A phenylalanine on a loop, next to a proline, was the most distinctive residue of the site on myelin P2 protein, the target of an 89-residue helical minibinder. Every effect described here was computed from predicted structures, and none was confirmed by experiment.

Target sequence: MSNKFLGTWKLVSSENFDEYMKALGVGLATRKLGNLAKPRVIISKKGDIITIRTESPFKNTEISFKLGQEFEETTADNRKTKSTVTLARGSLNQVQKWDGNETTIKRKLVDGKMVVECKMKDVVCTRIYEKV

Starting binder sequence: GEDEEEEEEELLRDLRELLQILMQIRDIAQSGDFDKEFMKELFRVAFPLFMELFDVFFKHHGGHHPNEIVELFSKVYDIFAEAYDLLFR

Backbone model:
């Protein structure tokens, strides 16, 4: 994994996140919370284990995984997923699967910013983070 | 009808979700270590949401509303009032 993902990232731009959460089945109240939050994302690595921690005033979540190895995840919106994260062409690509559904979260670096693209069905959300 | 039952189930889900969020706001506000302006802004968003859900409920008041929904509204109101007091004192 590129060391350029490692560090602390602050949300600076968010587009279409409400529609993405709605497509995931997230309720109205939780979506309003999600739209107001400007989380910090902390990415670290110890050996082969990558940890992505997301911090916000209401909720902190954390996942730890080895690339290519499926793991169980409880998401911030309380979905219990089978998730896999891979690295391809410099992009960290996460797939979450639950109840016959699938969503993808692709993290890539563009001009020193972390661009996160979330897709569910035909809904595409883009969230941009800057290194703190 | 089925449409009415779907609306009531959605209302119940939204009310439970709102209750959980308001309880978290109350608990965080009691801790004393919180982003006060963020919490106030979230609360200001929560009030119109509560009023919207209340309005939907009373449009269907003549239907078959379970006592569970009425009790949930009362609980949401109580927690809402408590959280307001903590945030805006």
């Amino acid at each position: 994994m590129s060391n350029k993902f490692l560090g602390t990232w602050k949300l600076v731009s968010s587009e279409n996140f409400d529609e993405y959460m709605k497509a995931l089945g997230v309720g109205l109240a939780t979506r309003k919370l999600g739209n107001l939050a400007k989380p910090r994302v902390i990415i670290s690595k110890k050996g082969d284990i990558i940890t992505i921690r997301t911090e916000s005033p209401f909720k902190n979540t954390e996942i730890s995984f080895k690339l290519g190895q499926e793991f169980e995840e409880t998401t911030a919106d309380n979905r219990k997923t089978k998730s896999t994260v891979t690295l391809a062409r410099g992009s960290l690509n996460q797939v979450q699967k639950w109840d016959g559904n699938e969503t993808t979260i692709k993290r890539k670096l563009v001009d020193g910013k972390m661009v996160v693209e979330c897709k569910m069905k035909d809904v595409v959300c883009t969230r941009i983070y800057e290194k703190v | 009808g089925e449409d009415e039952e779907e609306e009531e189930e959605e209302l119940l889900r939204d009310l439970r979700e709102l209750l959980q969020i308001l309880m978290q706001i109350r608990d965080i506000a009691q801790s004393g270590d919180f982003d006060k302006e963020f919490m106030k802004e979230l609360f200001r968003v929560a009030f119109p949401l509560f009023m919207e859900l209340f309005d939907v409920f009373f449009k269907h008041h003549g239907g078959h509303h379970p006592n569970e929904i009425v009790e949930l509204f009362s609980k949401v109101y109580d927690i809402f009032a408590e959280a307001y007091d903590l945030l805006f004192r």

That loop pair, Pro57 and Phe58, lay beside a largely nonpolar helical stretch of the target that presented Leu28, Ala29, Thr30, Lys32, Leu33 and Leu36, flanked by Gly27 and Ala37. The starting binder met this surface with its first two helices. Each design was made from the running best and compared with it, and all substitutions refer to the binder.

E17D/A46S/A83V was predicted to improve binding greatly and became the running best. In the binder's first helix, Glu17 had hydrogen-bonded to the target's Thr30, including its backbone. Asp17 kept those bonds and added others to the backbone of the target's Leu28 and Ala29. The first turn of a helix has free backbone NH groups, and the shorter aspartate probably placed its carboxylate well to cap them. Elsewhere, binder Ile21 gained contact with Thr30 and binder Val45 lost the target's Lys32. Positions 46 and 83, in the second and third helices, had no consistent contact with the target before or after. Asp17 was thus the likeliest contributor, although it was never tested alone.

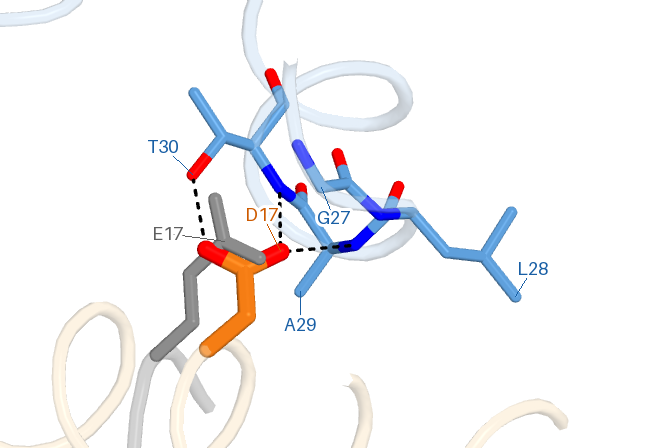
E17D beside target Gly27, Leu28, Ala29 and Thr30, with the old side chain in gray, the new one in orange and the target's residues in blue. Only one of the repeated predictions is pictured each time, with dashes for its possible hydrogen bonds; the text goes by what most predictions agree on, which may be fewer bonds.

Q24R, in the first helix, ranked far worse and was dropped. Arginine lay against the target's Phe58, as glutamine had, but binder Met39 lost its contact with that ring. The longer, charged side chain may have disturbed the packing there in this version of the binder, though the contacts changed little for so large a penalty.

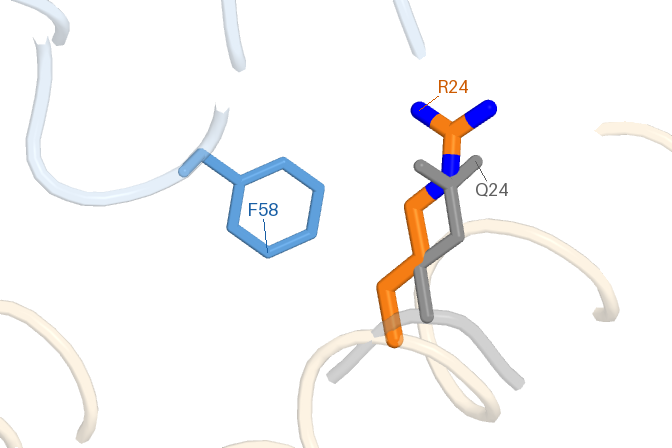
Q24R beside target Phe58.

L42A was predicted to be advantageous and was carried forward. From the second helix, Leu42 had reached the target's Leu33, Leu36 and Phe58, whereas alanine touched only Leu33. In exchange, binder Ile21 gained Leu33 and binder Met39 gained the target's Pro57. Removing bulk from the middle of the interface probably let the surrounding side chains settle more closely against the target.

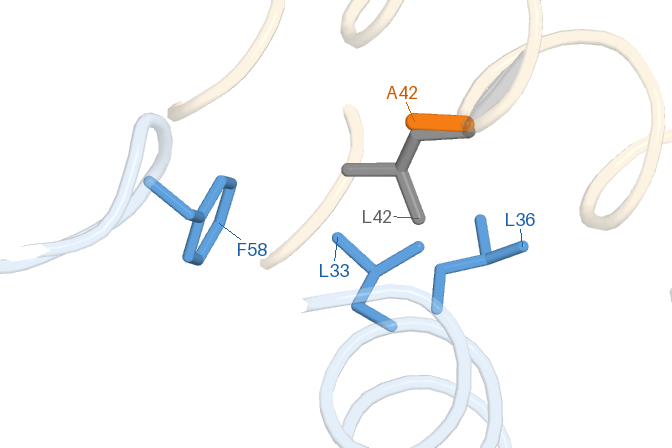
L42A with target Leu33, Leu36 and Phe58.

I21V also ranked better, giving a new running best. Valine, in the first helix, kept isoleucine's contacts with the target's Ala29, Thr30 and Leu33 but no longer reached Phe58, which instead gained contact with binder Phe38. A side chain one carbon smaller seemed sufficient to cover the target helix while leaving room around the aromatic ring.

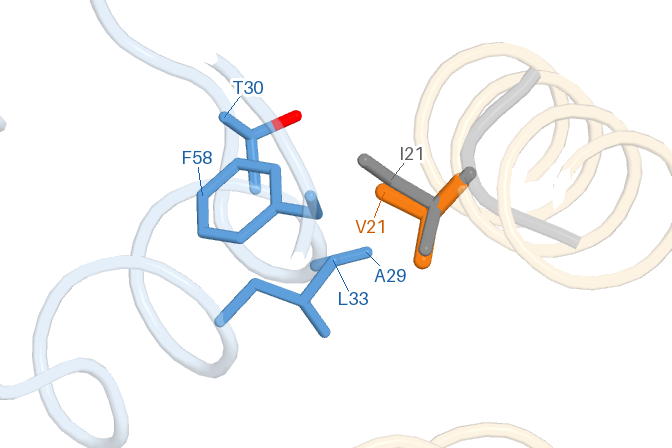
I21V with target Ala29, Thr30, Leu33 and Phe58.

D35Y/V45Q/L49V was predicted to impair binding severely and was discarded. In the binder's loop, Tyr35 rested on the target's Pro57 as Asp35 had. In the second helix, Gln45 only grazed the target's Lys32 and Leu36, where valine had grazed Lys32. Val49 retained the target's Leu28 but traded Ala29 for Lys32. Binder Asp17 also lost its packing against Ala29, and binder Ala42 lost Leu33. Poorer coverage of the target helix was a plausible cause, but no single substitution could be blamed.

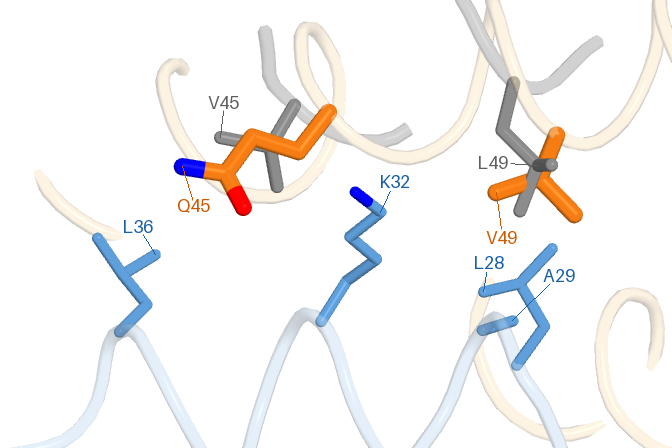
L49V and V45Q with target Leu28, Ala29, Lys32 and Leu36.

F38W was predicted to be tolerated, with no real gain, so phenylalanine stayed. From the second helix, Phe38 spanned the target's Leu36, Ala37, Pro57 and Phe58. Tryptophan kept all of these and added Leu33, while binder Met39 lost Pro57. There was evidently room for a larger ring, but the extra surface brought no net benefit.

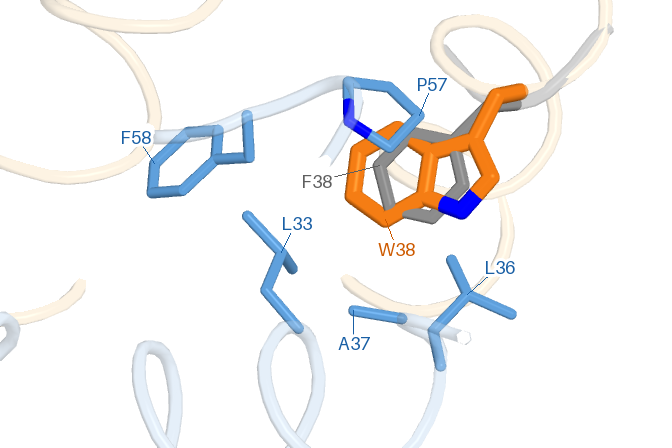
F38W among target Leu33, Leu36, Ala37, Pro57 and Phe58.

D27A left the ranking essentially unchanged and was not kept. Neither side chain at this first-helix position engaged the target consistently, which fitted the indifference to losing its charge. Binder Phe38 lost contact with the target's Phe58 at no evident cost.

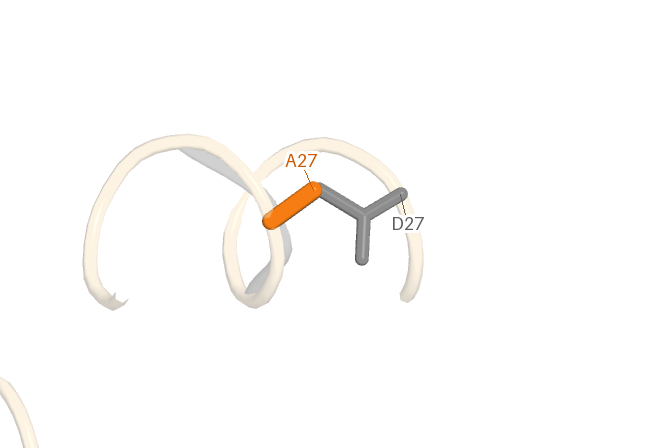
D27A, with no target residue close enough to be drawn.

M39F/E41N/L49Y, all in the second helix, was predicted to be very damaging and was set aside. Phe39 preserved methionine's contacts with the target's Pro57 and Phe58, but Asn41 only brushed the target's Leu36, against which glutamate had packed. Tyr49 held Leu28 and exchanged Ala29 for Lys32, as valine had done. Binder Phe38 gained Leu33 and binder Val45 gained Lys32, while binder Ala42 lost Leu33. The new aromatic rings may have shifted the helix on the target, although their effects could not be separated from that of Asn41.

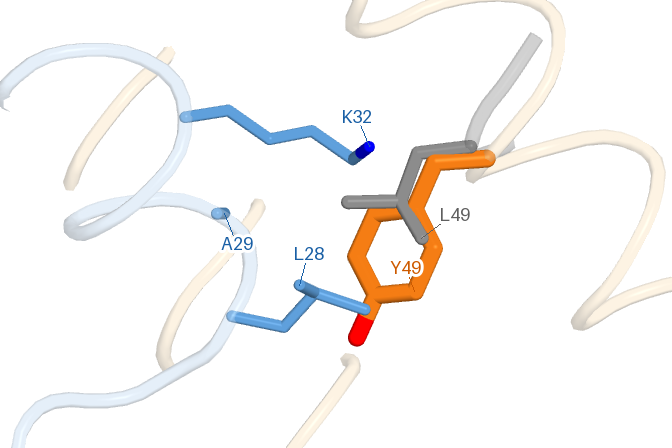
L49Y with target Leu28, Ala29 and Lys32.

Q24R, now tried on a binder carrying Val21 and Ala42, ranked about level with the running best and was not adopted. Gln24 had by then only a marginal contact with the target's Phe58. Arginine lay against that residue and hydrogen-bonded to its backbone, and this time Met39 kept its contacts. The smaller side chains at 21 and 42 may have made arginine easier to accommodate. The same substitution could therefore be costly in one background and neutral in another.

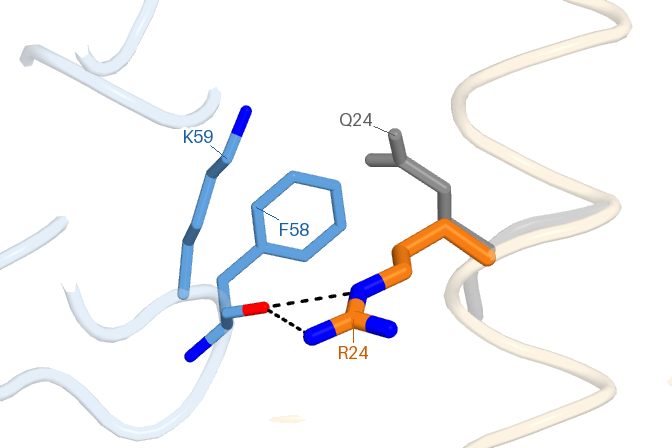
Q24R near target Phe58 and Lys59.

F38Q/M39D/L49I ranked far worse and was rejected. The variant could not be placed on the target with confidence, so its contacts were unknown. It replaced the binder's nonpolar cover for the target's Pro57 and Phe58 with an amide and a carboxylate, which would be costly to bury there. It also put a β-branched residue where Leu49 had met the target's Leu28 and Ala29. Any of these could have contributed.

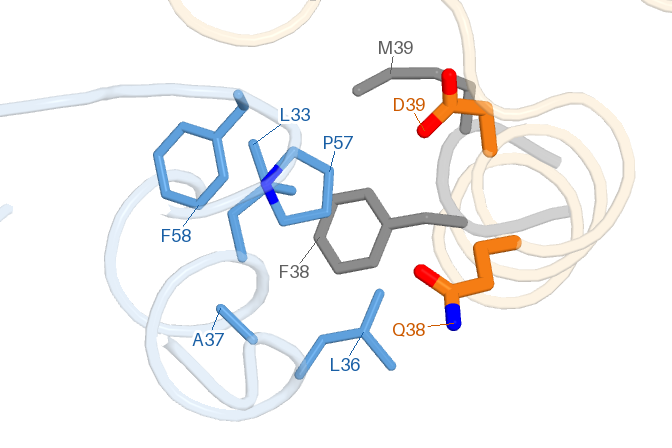
F38Q and M39D, with the variant laid onto the earlier design's pose, near target Leu33, Leu36, Ala37, Pro57 and Phe58.

F38A was predicted to make little difference to binding, and the running best stood. Alanine still touched the target's Pro57 and Phe58 but gave up Leu36 and Ala37. Binder Val45 picked up Leu36, and binder Ala42 moved from Leu33 to Phe58, which may have compensated. Despite its broad contacts, the ring at position 38 appeared dispensable.

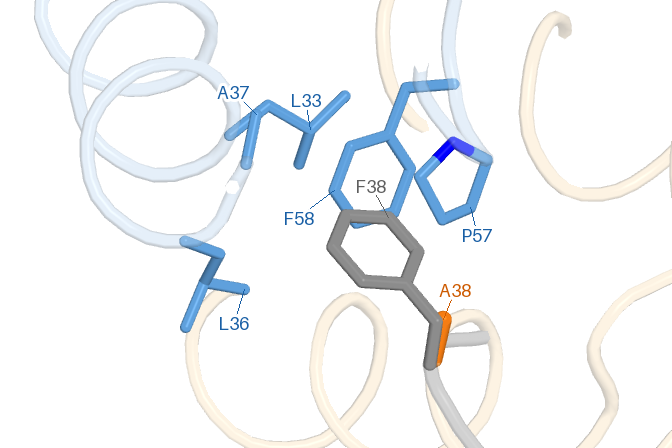
F38A with target Leu33, Leu36, Ala37, Pro57 and Phe58.

E41R was predicted to be tolerated but offered no advantage and was not retained. Glutamate had lain against the target's Leu36, and arginine touched it only lightly. Since reversing the charge changed so little, the binder probably did not depend on a specific electrostatic interaction here.

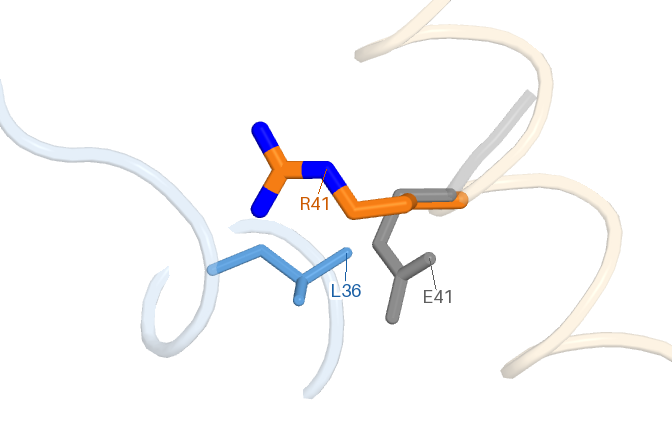
E41R beside target Leu36.

L18A, in the first helix, was predicted to impair binding, so leucine remained. Leu18 had packed against the target's Ala29, which alanine scarcely reached. The effects spread along the binder: Asp35 lost the target's Pro57, Phe38 lost Ala37, Ala42 switched from Leu33 to Phe58, and Val45 and Leu49 gained Lys32. Leu18 probably helped to set the binder's position on the target as well as covering Ala29.

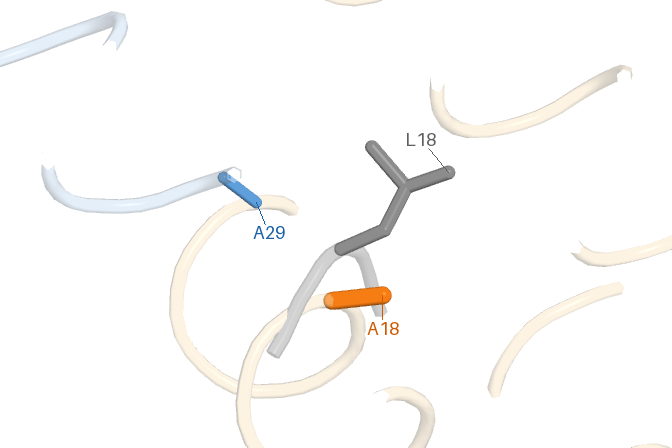
L18A beside target Ala29.

E41Y ranked far worse and was not taken forward. Tyrosine contacted the target's Leu36 just as glutamate had, but other binder residues rearranged. Asp35 lost the target's Pro57, Phe38 lost Ala37, Ala42 traded Leu33 for Phe58, and Val45 gained Leu36. Given that flexible arginine was accepted, the rigid ring may have nudged the second helix out of place, though the contacts only partly explained the size of the drop.

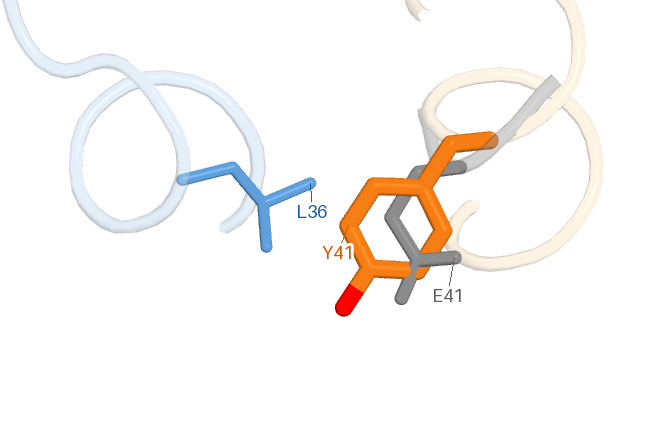
E41Y beside target Leu36.

M39T was predicted to be damaging, and methionine was kept. Met39 had reached both Pro57 and Phe58 of the target, whereas threonine made no lasting contact, and binder Asp35 lost Pro57 as well. Threonine is short, polar and less comfortable in a helix, and it probably left the target loop poorly covered.

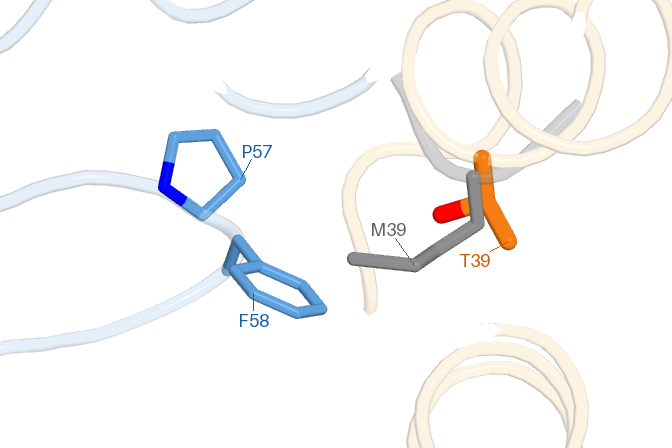
M39T with target Pro57 and Phe58.

L18Q/D35P/L49Q was predicted to impair binding greatly and was discarded. No reliable bound arrangement emerged, so any explanation rested on the earlier contacts. Both binder leucines that had covered the target's Ala29, with Leu49 also on Leu28, became polar. Proline may additionally have reshaped the binder loop facing the target's Pro57. The individual effects were unresolved.

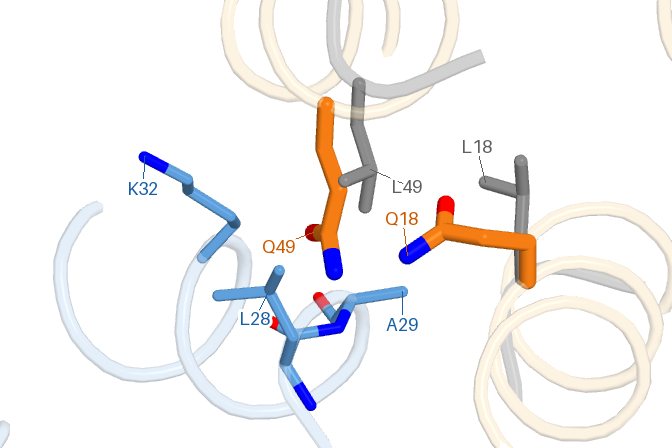
L49Q and L18Q, with the variant laid onto the earlier design's pose, near target Leu28, Ala29 and Lys32.

A29V ranked much the same as the running best and was not kept. The binder's own Ala29, in its first helix, had no regular contact with the target, and neither did valine, so the added bulk had little opportunity to affect the interface.

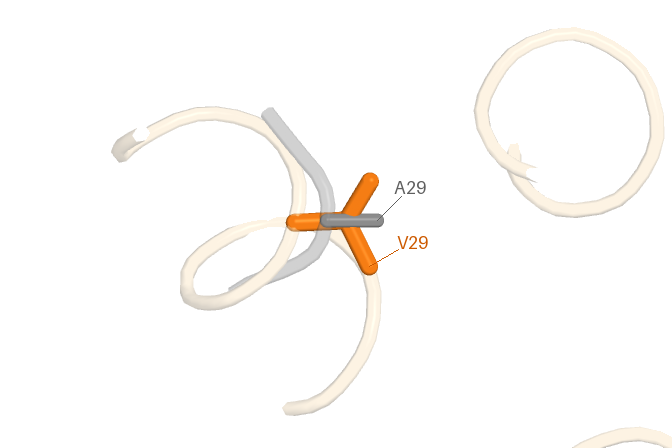
A29V, with no target residue near enough to be shown.

The best design overall carried E17D/I21V/L42A/A46S/A83V. It ranked far better than the starting binder, and its interface was predicted with confidence.

Final binder sequence: GEDEEEEEEELLRDLRDLLQVLMQIRDIAQSGDFDKEFMKEAFRVSFPLFMELFDVFFKHHGGHHPNEIVELFSKVYDIFAEVYDLLFR

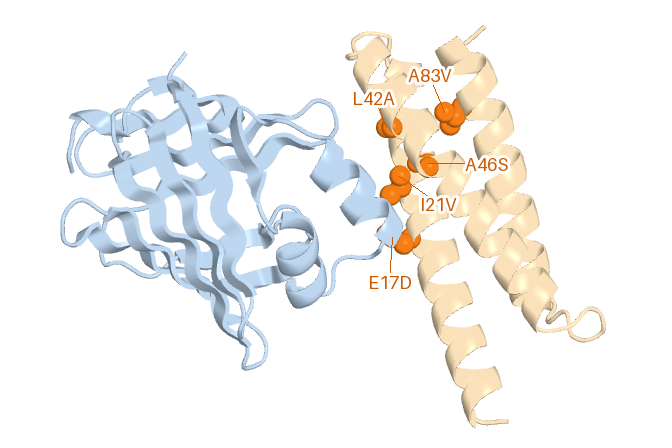
The whole final complex, with the target in pale blue, the binder in pale orange and the side chains that differ from the start as orange spheres.

The predictions favored a binder with a polar anchor at the start of the target helix and closely fitted nonpolar side chains along the rest of the site. The anchor was Asp17, hydrogen-bonded to the target's backbone from Leu28 to Thr30, although its benefit was seen only alongside two other substitutions. Leucine was preferred to alanine at binder position 18, over the target's Ala29. Leu49 covered the target's Leu28 and Ala29, and every design that replaced it ranked far worse, but always with other changes present. Opposite the target's Leu33, smaller residues were favored, namely valine at 21 and alanine at 42.

At the target's Pro57 and Phe58, the predictions favored the long, nonpolar Met39, with binder Ile28 also on Phe58 and binder Asp35 on Pro57. Position 38 accepted alanine, phenylalanine or tryptophan, and position 41 accepted a flexible side chain of either charge. The changes to avoid were tyrosine at 41, alanine at 18, threonine at 39, and combinations that put polar groups against the target's nonpolar patches. Arginine at 24 was neutral at best, and added contacts alone were a poor guide to predicted binding.